The target is a monooxygenase from Actinomycetota, and the sequence used here may be only one domain of the protein.

Target sequence: MTDRHVKMVGPVVRGMDADLAEAVIEAVEIDNPGAQVHVDDRGGYIRVSVPQRCRLTQTSLEEALGRPFPLAQLEPSLSAFAGRMNLTDDEIVWYLDRED

The site was a patch of strands and adjoining loops, combining arginines with aromatic and small side chains. The binder was a nanobody that met this patch with all three CDRs and part of its framework.

Starting nanobody: QVQLVESGGGLVQPGGSLRLSCVDSRSLIGLSILNWYRQAPGKERELVAALLSAGSTVYADSVKGRFTISRDNAKNTVYLQMRDLKPEDTAVYYCNLDELFTTEPGPWGQGTQVTVSS

Co-folded model of the target and the binder:
Amino acid sequence: MTDRHVKMVGPVVRGMDADLAEAVIEAVEIDNPGAQVHVDDRGGYIRVSVPQRCRLTQTSLEEALGRPFPLAQLEPSLSAFAGRMNLTDDEIVWYLDRED
Amino acid sequence: QVQLVESGGGLVQPGGSLRLSCVDSRSLIGLSILNWYRQAPGKERELVAALLSAGSTVYADSVKGRFTISRDNAKNTVYLQMRDLKPEDTAVYYCNLDELFTTEPGPWGQGTQVTVSS
């Protein structure tokens, strides 16, 4: 009940291998401390959702993956789930598309 | 209470075409990732197609190039256009909405049977 009223944002992960997908999930958990991170596997994509604002950094992704991985290489495998996405060299942020 | 109604299934010969429809009485298709699943006898339910909120699509490898998911927001309807049908496509097909801004999946409808046999 309670989470129906809280807007969720974050990546939809598709078309990537299991190691990269798990690294994305771990990095989101690290980069959003104190937030409730939801991971839902829909059989062809995985929803990773955080209330209001979701951050994913290159540092955390590379640490979870165990090798260098530029964030730009993720972009073909990610879609904004809800709201907007801002990608820089060192982080991706998903956020609400309005100041609500 | 019924929230999604699938239709358009039937018996078809191999190589044939069908278009499945799913009407959402709650008018949530514009607020959801739109999914078609199928379940064949003796198999687990599998995702067949998804239309993501940004407009990109996901298809199971077995249906790529043959199936197309789409929507008509004015009619609260999700479609699955199936072409070049094969006996292995025989299954009950279900639509399901993965509502944005929440993690709870919607309920499942009754589904629509697709049977491909010569």
């Amino acid at each position: 009940m309670t989470d129906r009223h809280v807007k969720m944002v974050g990546p939809v992960v598709r078309g990537m291998d299991a190691d990269l997908a798990e690294a994305v999930i771990e990095a989101v958990e690290i980069d959003n401390p104190g937030a409730q991170v939801h991971v839902d596997d829909r059989g062809g994509y995985i929803r990773v959702s955080v209330p209001q604002r979701c951050r994913l950094t290159q540092t955390s992704l590379e640490e979870a993956l165990g090798r260098p991985f530029p964030l730009a290489q993720l972009e073909p495998s990610l879609s904004a789930f809800a709201g907007r996405m801002n990608l820089t060299d060192d982080e991706i942020v998903w956020y609400l598309d309005r100041e609500d | 209470q019924v929230q999604l109604v699938e239709s358009g299934g039937g018996l078809v010969q191999p190589g044939g075409s069908l278009r499945l429809s799913c009407v959402d009485s709650r008018s949530l298709i514009g607020l959801s990732i739109l999914n078609w699943y199928r379940q064949a006898p003796g198999k687990e339910r599998e995702l067949v197609a998804a239309l993501l909120s940004a407009g990109s699509t996901v298809y199971a490898d077995s249906v790529k190039g043959r199936f197309t998911i789409s929507r008509d927001n004015a009619k609260n309807t999700v479609y699955l256009q199936m072409r070049d049908l094969k006996p292995e496509d025989t299954a009950v097909y279900y639509c399901n909405l993965d509502e944005l801004f929440t993690t709870e999946p919607g309920p499942w409808g009754q589904g629509t049977q697709v049977t491909v046999s010569s």

Residues are numbered sequentially along each chain, without an antibody numbering scheme. All structures and binding effects described here were computed, and none was measured. Each design was made from the best one so far, called the baseline, and compared with it.

## Design 1: T57S/V58A/D98F

In the starting nanobody's CDR2, T57 grazed target R14, and V58 rested on target R14 and G44. In CDR3, D98 formed salt bridges with target R42 and R47 and a hydrogen bond with target Y45.

The design was predicted to bind much more weakly, and could not be placed reliably on the target. Phenylalanine cannot balance the arginines' charge, which is a plausible cause, although the CDR2 substitutions may have contributed.

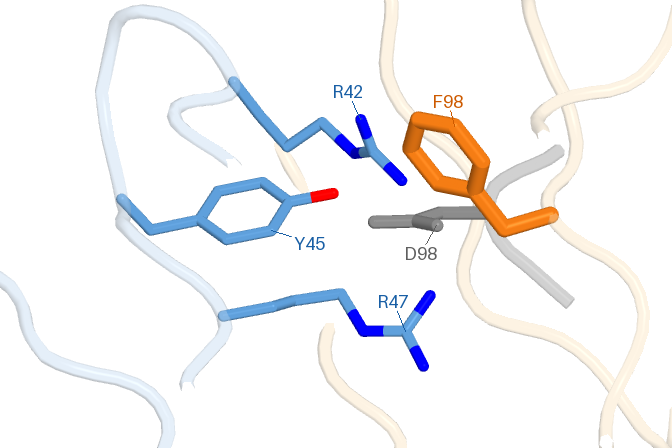
D98F overlaid on the baseline pose near target R42, Y45 and R47, with the old side chain gray, the new one orange and target residues blue. Only one of the repeated predictions is pictured each time, with dashes for its possible hydrogen bonds; the text goes by what most predictions agree on, which may be fewer bonds.

## Design 2: S56K/F101K

S56 in CDR2 hydrogen-bonded to target S79, while F101 in CDR3 lay against target K7 and A82.

The two lysines together were predicted to be neutral. K56 bonded to the backbone of target L78 but sat near the like charge of target R14. K101 kept only the contact with target K7. Gains and losses may have cancelled, and the starting nanobody remained the baseline.

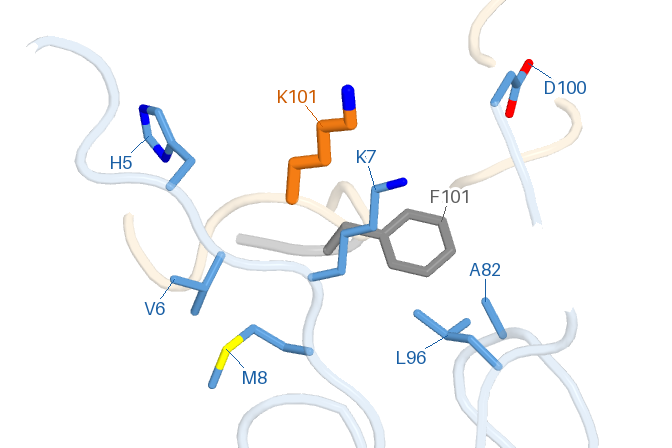
F101K beside target K7, M8 and A82.

## Design 3: D98Q/T102R

Both substitutions fell in CDR3, where D98 paired with target R42 and R47 and the backbone of T102 bonded to that same R47.

Predicted affinity decreased sharply, with no dependable binding pose. Removing a negative charge and adding a positive one probably suited this arginine-rich surface poorly.

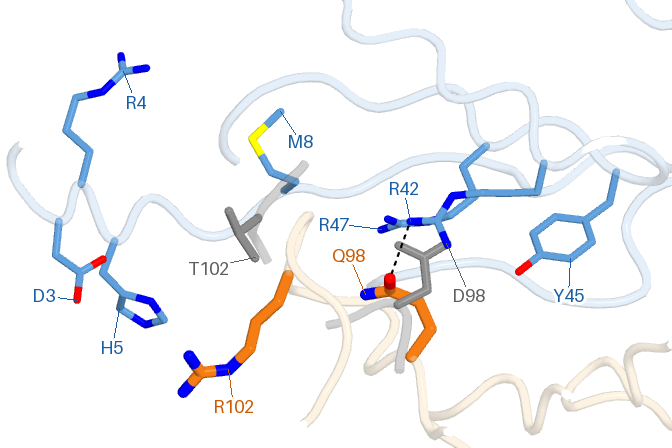
D98Q/T102R with target R42, Y45 and R47.

## Design 4: S56D/T103I

S56 had its hydrogen bond to target S79, and T103 in CDR3 sat against M8 and H38 on the target's strands.

The predicted effect was positive, and this design became the baseline. D56 kept the hydrogen bond and added a salt bridge to target R14. I103 retained threonine's contacts, reached target T2 and made a backbone hydrogen bond to target R42. Charge pairing, fuller nonpolar packing or both could explain the gain.

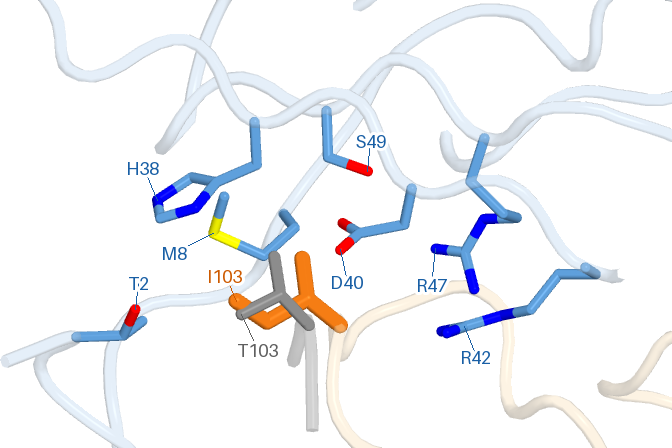
T103I among target T2, M8, H38 and R42.

## Design 5: N35Y/S53Y

N35 in CDR1 hydrogen-bonded to target Y45, whereas S53 in CDR2 only skimmed target S79, A80 and F81.

This pair was predicted to be strongly deleterious, and no trustworthy complex emerged. A tyrosine at position 35 may have been too large to fit against target Y45, though its effect was not isolated.

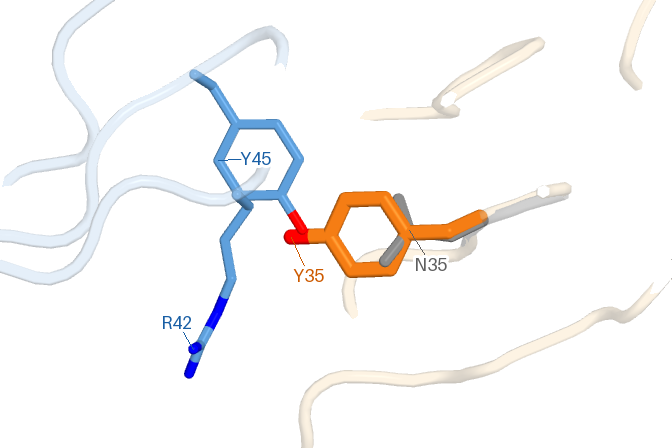
N35Y overlaid on the baseline pose beside target R42 and Y45.

## Design 6: N35V/A54S/D98V

N35 and D98 both hydrogen-bonded to target Y45, and D98 also paired with target R42 and R47. A54 in CDR2 touched target S79.

The substitutions were predicted to weaken binding greatly, leaving the pose uncertain. Valine's side chain offers neither charge nor hydrogen bonds, so the polar network around target Y45 probably came apart.

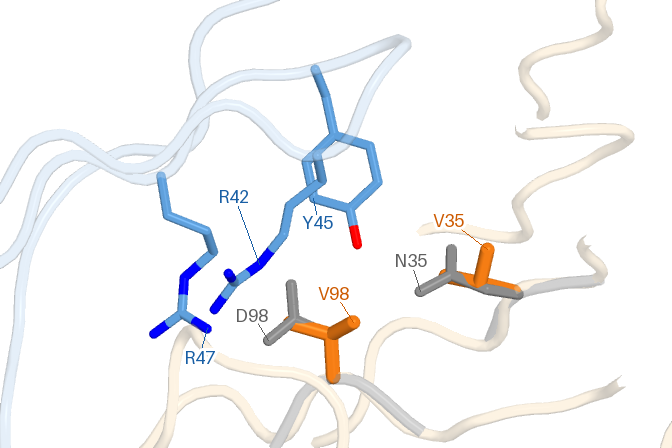
N35V/D98V overlaid on the baseline pose near target R42, Y45 and R47.

## Design 7: S53N/T57A

S53 lay at the edge of contact with the target's S79 to F81 loop, and the backbone of T57 bonded to target R14.

Predicted affinity increased, so both substitutions joined the baseline. N53 hydrogen-bonded to the backbone of target F81, while A57 had no consistent contact. Nearby, binder L52 gained packing against target Y45, and binder A54 against target A80. The longer asparagine may have secured a bond that serine made only in some models, but T57A could also have helped.

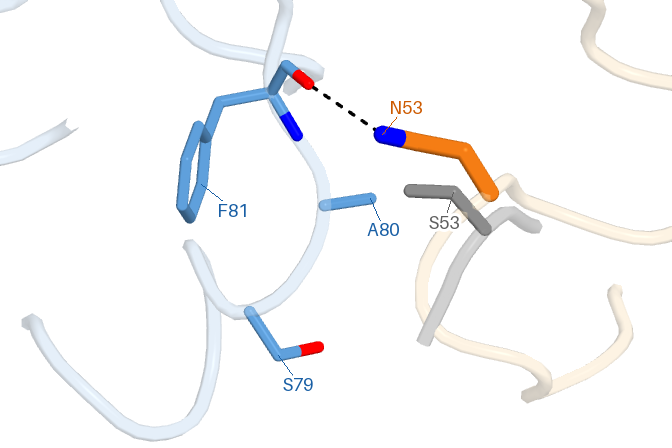
S53N beside target S79, A80 and F81.

## Design 8: I33Q/V58Y/T102N

I33 in CDR1 nestled against target V12 and Y45, V58 contacted target R14 and G44, and the T102 backbone bonded to target R47.

The predicted effect was strongly negative, and the nanobody had no convincing placement. Polar glutamine may have spoiled a hydrophobic contact, or tyrosine may have crowded position 58.

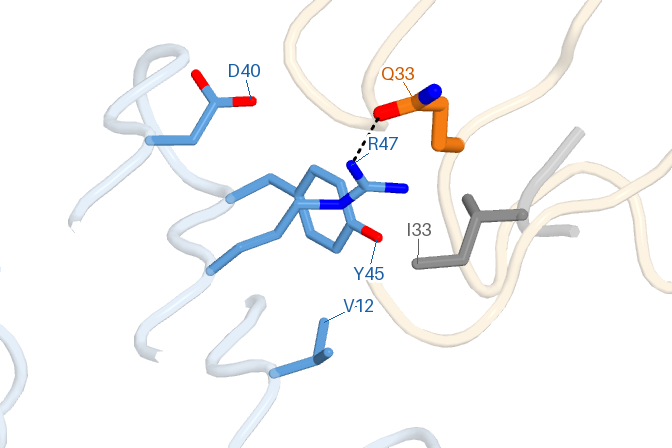
I33Q near target V12, D40, Y45 and R47.

## Design 9: D98A/I103Y

D98 held target R42, R47 and Y45. I103 lay on target M8 and H38, with its backbone bonded to target R42.

This design was predicted to bind far more weakly. A98 hardly reached the arginines and made neither the salt bridges nor the hydrogen bond. Y103 kept the packing but bonded to the backbone of target V39 instead. Every design replacing D98 had now fared badly, suggesting that its carboxylate mattered, although it was never changed alone.

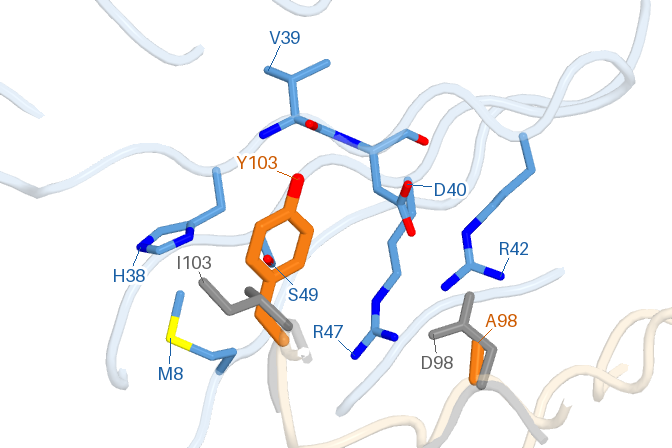
D98A/I103Y with target M8, H38, V39, R42 and R47.

## Design 10: N35V/N53D

Each asparagine supplied a hydrogen bond, N35 to target Y45 and N53 to the backbone of target F81.

The pair was predicted to be deleterious. Both bonds disappeared, leaving V35 just brushing target Y45 and D53 just brushing target S79. Aspartate matches asparagine in size but lacks its amide donor, which the target backbone may have required.

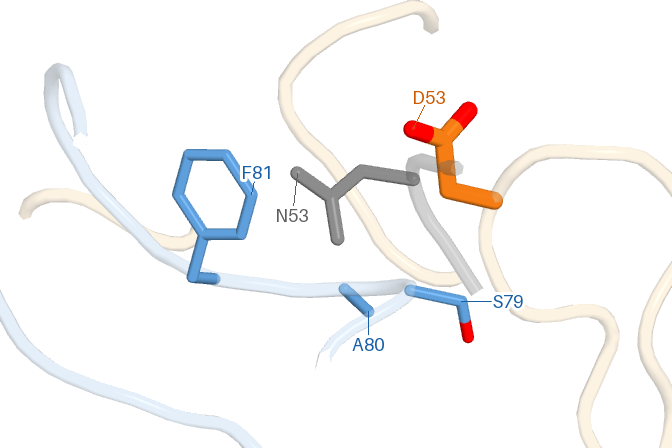
N53D next to target S79, A80 and F81.

## Design 11: L52Q/I103S

L52 in CDR2 fitted among target R14, Y45 and A80, while I103 covered target M8 and H38.

A large decrease in predicted affinity followed. Q52 traded leucine's partners for target S79, and S103 lost target M8 while keeping its backbone bond. Both polar replacements probably gave up useful hydrophobic packing.

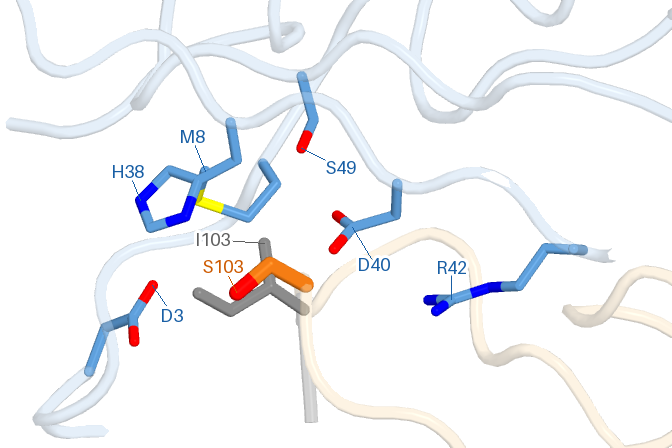
I103S near target M8, H38 and R42.

## Design 12: A54D/D56S/F101L

A54 rested on target S79 and A80, and D56 formed the salt bridge to target R14. F101 touched target K7, G83, L96 and D100 and shared a backbone hydrogen bond with target M8.

Together these were predicted to strengthen binding, and all were carried into the baseline. D54 took over the salt bridge, kept alanine's packing and bonded to target S79, while the restored S56 bonded to target R14. L101 lay against target K7 and A82 with the backbone bond intact. Position 54 may be the better place for the negative charge, though the leucine could share the credit.

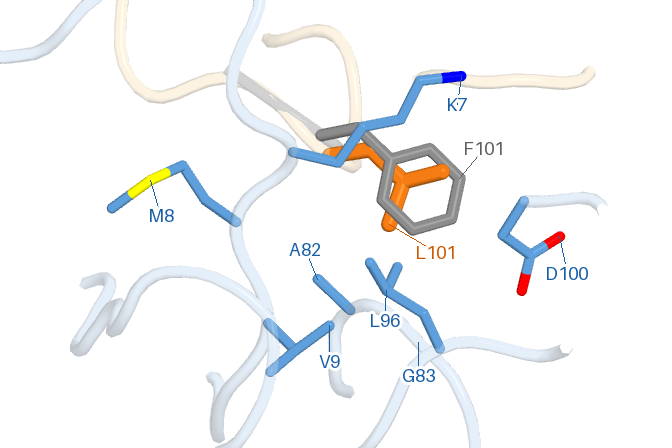
F101L among target K7, M8, A82, G83 and L96.

## Design 13: D54A/I103F

D54 now engaged target R14, S79 and A80, and I103 still sat on target M8 and H38.

The predicted effect was negative and large. A54 retained only packing against target S79, whereas F103 kept the same partners as isoleucine. With serine at position 56, no CDR2 aspartate remained to pair with target R14, which was the likeliest cause.

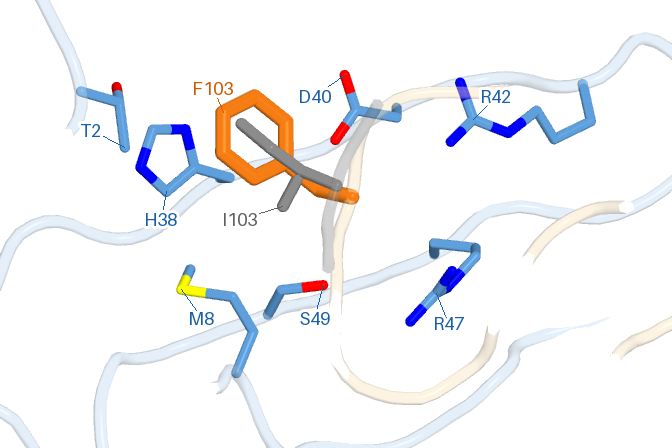
I103F beside target M8, H38 and R42.

## Design 14: L52Y/T102D/I103Y

L52 contacted target R14, Y45 and A80. In CDR3, the T102 backbone bonded to target R47, and I103 met target M8 and H38.

Predicted affinity decreased steeply. Y52 kept leucine's partners, but binder D54 lost its salt bridge to target R14. D102 no longer bonded to target R47, and Y103 lost target H38. The larger rings may have shifted both loops out of their close fit.

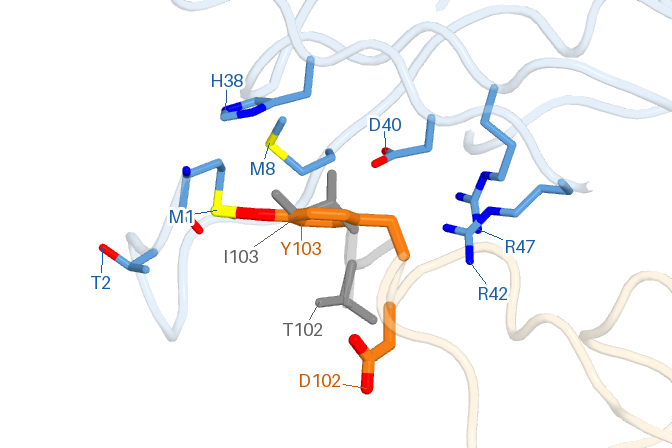
T102D/I103Y with target M8, H38, R42 and R47.

## Design 15: D54A/I103V

D54 paired with target R14 and bonded to target S79. I103, lying on target M8 and H38, was this time shortened by one carbon.

The result was predicted to bind much more weakly. V103 preserved isoleucine's contacts, while A54 lost the salt bridge and hydrogen bond. A similar outcome with either a larger or a smaller residue at position 103 pointed to D54A as the probable common cause.

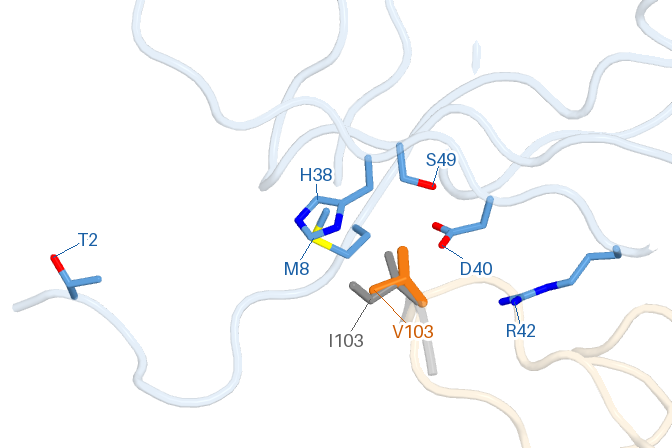
I103V near target M8, H38 and R42.

## Design 16: A50S/L52G/P105M

In CDR2, A50 and L52 both leaned on target Y45, with L52 also meeting target R14 and A80. P105 in CDR3 scarcely reached target R42.

The combination was predicted to be highly deleterious. S50 gained hydrogen bonds to target R14 and M105 settled against target R42, but G52 made almost no contact. Binder N53 lost its hydrogen bond and binder D54 its salt bridge, suggesting that leucine had helped position its neighbours.

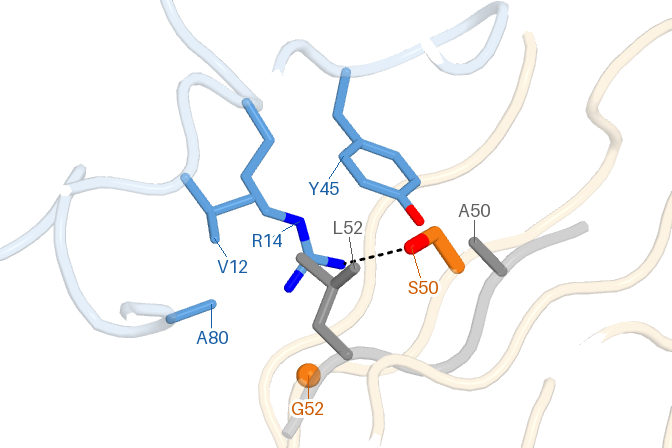
A50S/L52G among target V12, R14, Y45 and A80.

## Design 17: S56T/E104Y

S56 hydrogen-bonded to target R14, while E104 in CDR3 had no lasting contact with the target.

Predicted affinity was essentially unchanged, and the baseline was kept. T56 preserved the bond, presumably through its similar hydroxyl, and Y104 only grazed target T2 and D3, apparently too lightly to matter.

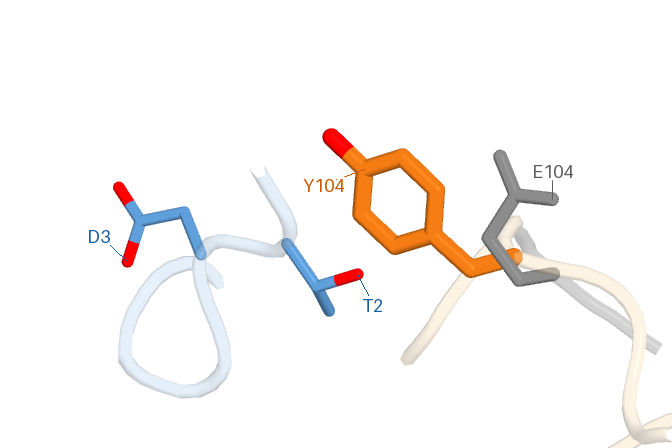
E104Y beside target T2 and D3.

## Design 18: L52I/N53Q

L52 sat among target R14, Y45 and A80, and N53 bonded to the backbone of target F81.

These conservative substitutions were predicted to weaken binding substantially. Q53 kept the bond and touched target A80, which binder I52 and D54 no longer contacted. Binder N35 and L47 also lost packing against target Y45. Altered branching and extra length may have disturbed the surrounding fit.

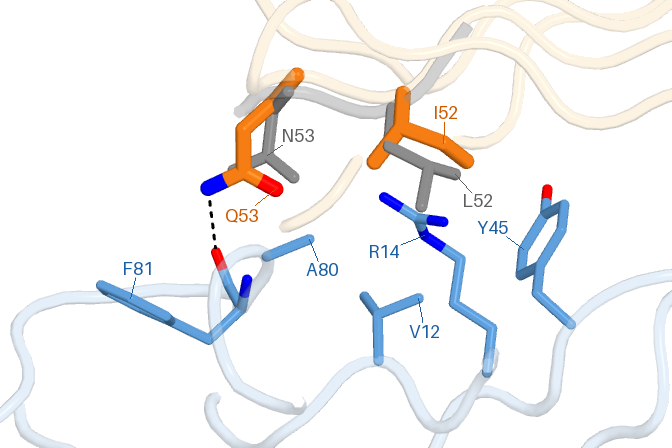
L52I/N53Q with target R14, Y45, A80 and F81.

## Design 19: L52F/L100V

L52 spanned target R14, Y45 and A80, while L100 in CDR3 rested on target A82.

Here the predicted effect was strongly negative. F52 exchanged target A80 for V12, and V100 moved to target F81. Binder D54 lost its salt bridge, as it had in the design containing L52Y, so a ring at position 52 may interfere with that pairing.

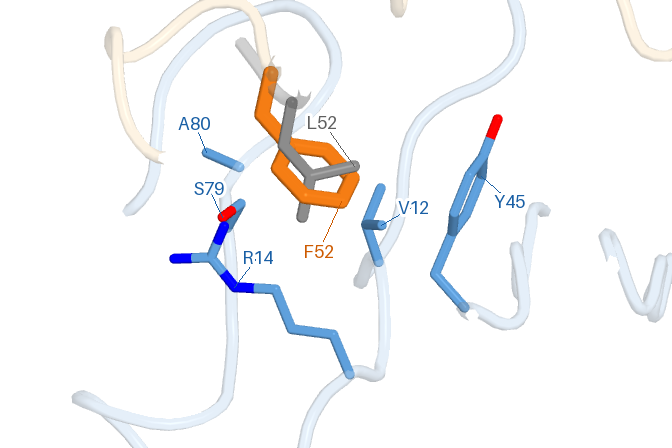
L52F among target V12, R14, Y45 and A80.

## The resulting nanobody

Design 12 was the best overall and was predicted to bind far more tightly than the starting nanobody. It carried S53N/A54D/T57A/F101L/T103I, with position 56 back at its original serine, and its interface was modelled with confidence.

Final sequence: QVQLVESGGGLVQPGGSLRLSCVDSRSLIGLSILNWYRQAPGKERELVAALLNDGSAVYADSVKGRFTISRDNAKNTVYLQMRDLKPEDTAVYYCNLDELLTIEPGPWGQGTQVTVSS

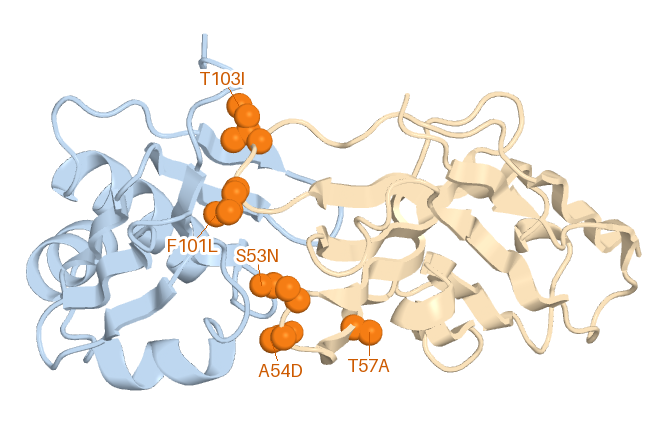
The final complex, with the target pale blue, the binder pale orange and side chains that differ from the start as orange spheres.

The predictions favored a binder that meets the target's arginines with well-placed aspartates: D98 for target R42 and R47, and D54 for target R14, supported by a small hydroxyl side chain at position 56. They also favored asparagines at positions 35 and 53, bonding to target Y45 and the backbone of target F81, respectively.

Around these polar contacts, aliphatic side chains did best. Binder I33, L47, A50 and L52 surrounded target Y45, binder I103 covered target M8 and H38, and the CDR3 backbone bonded to target M8, R42 and R47. Positions 56, 101 and 104 appeared more tolerant of change.

Because substitutions always came in groups, these preferences are inferences. Within that limit, the predictions argued against removing either aspartate, replacing the asparagines, putting polar residues at positions 33, 52 or 103, or altering the size or branching of L52.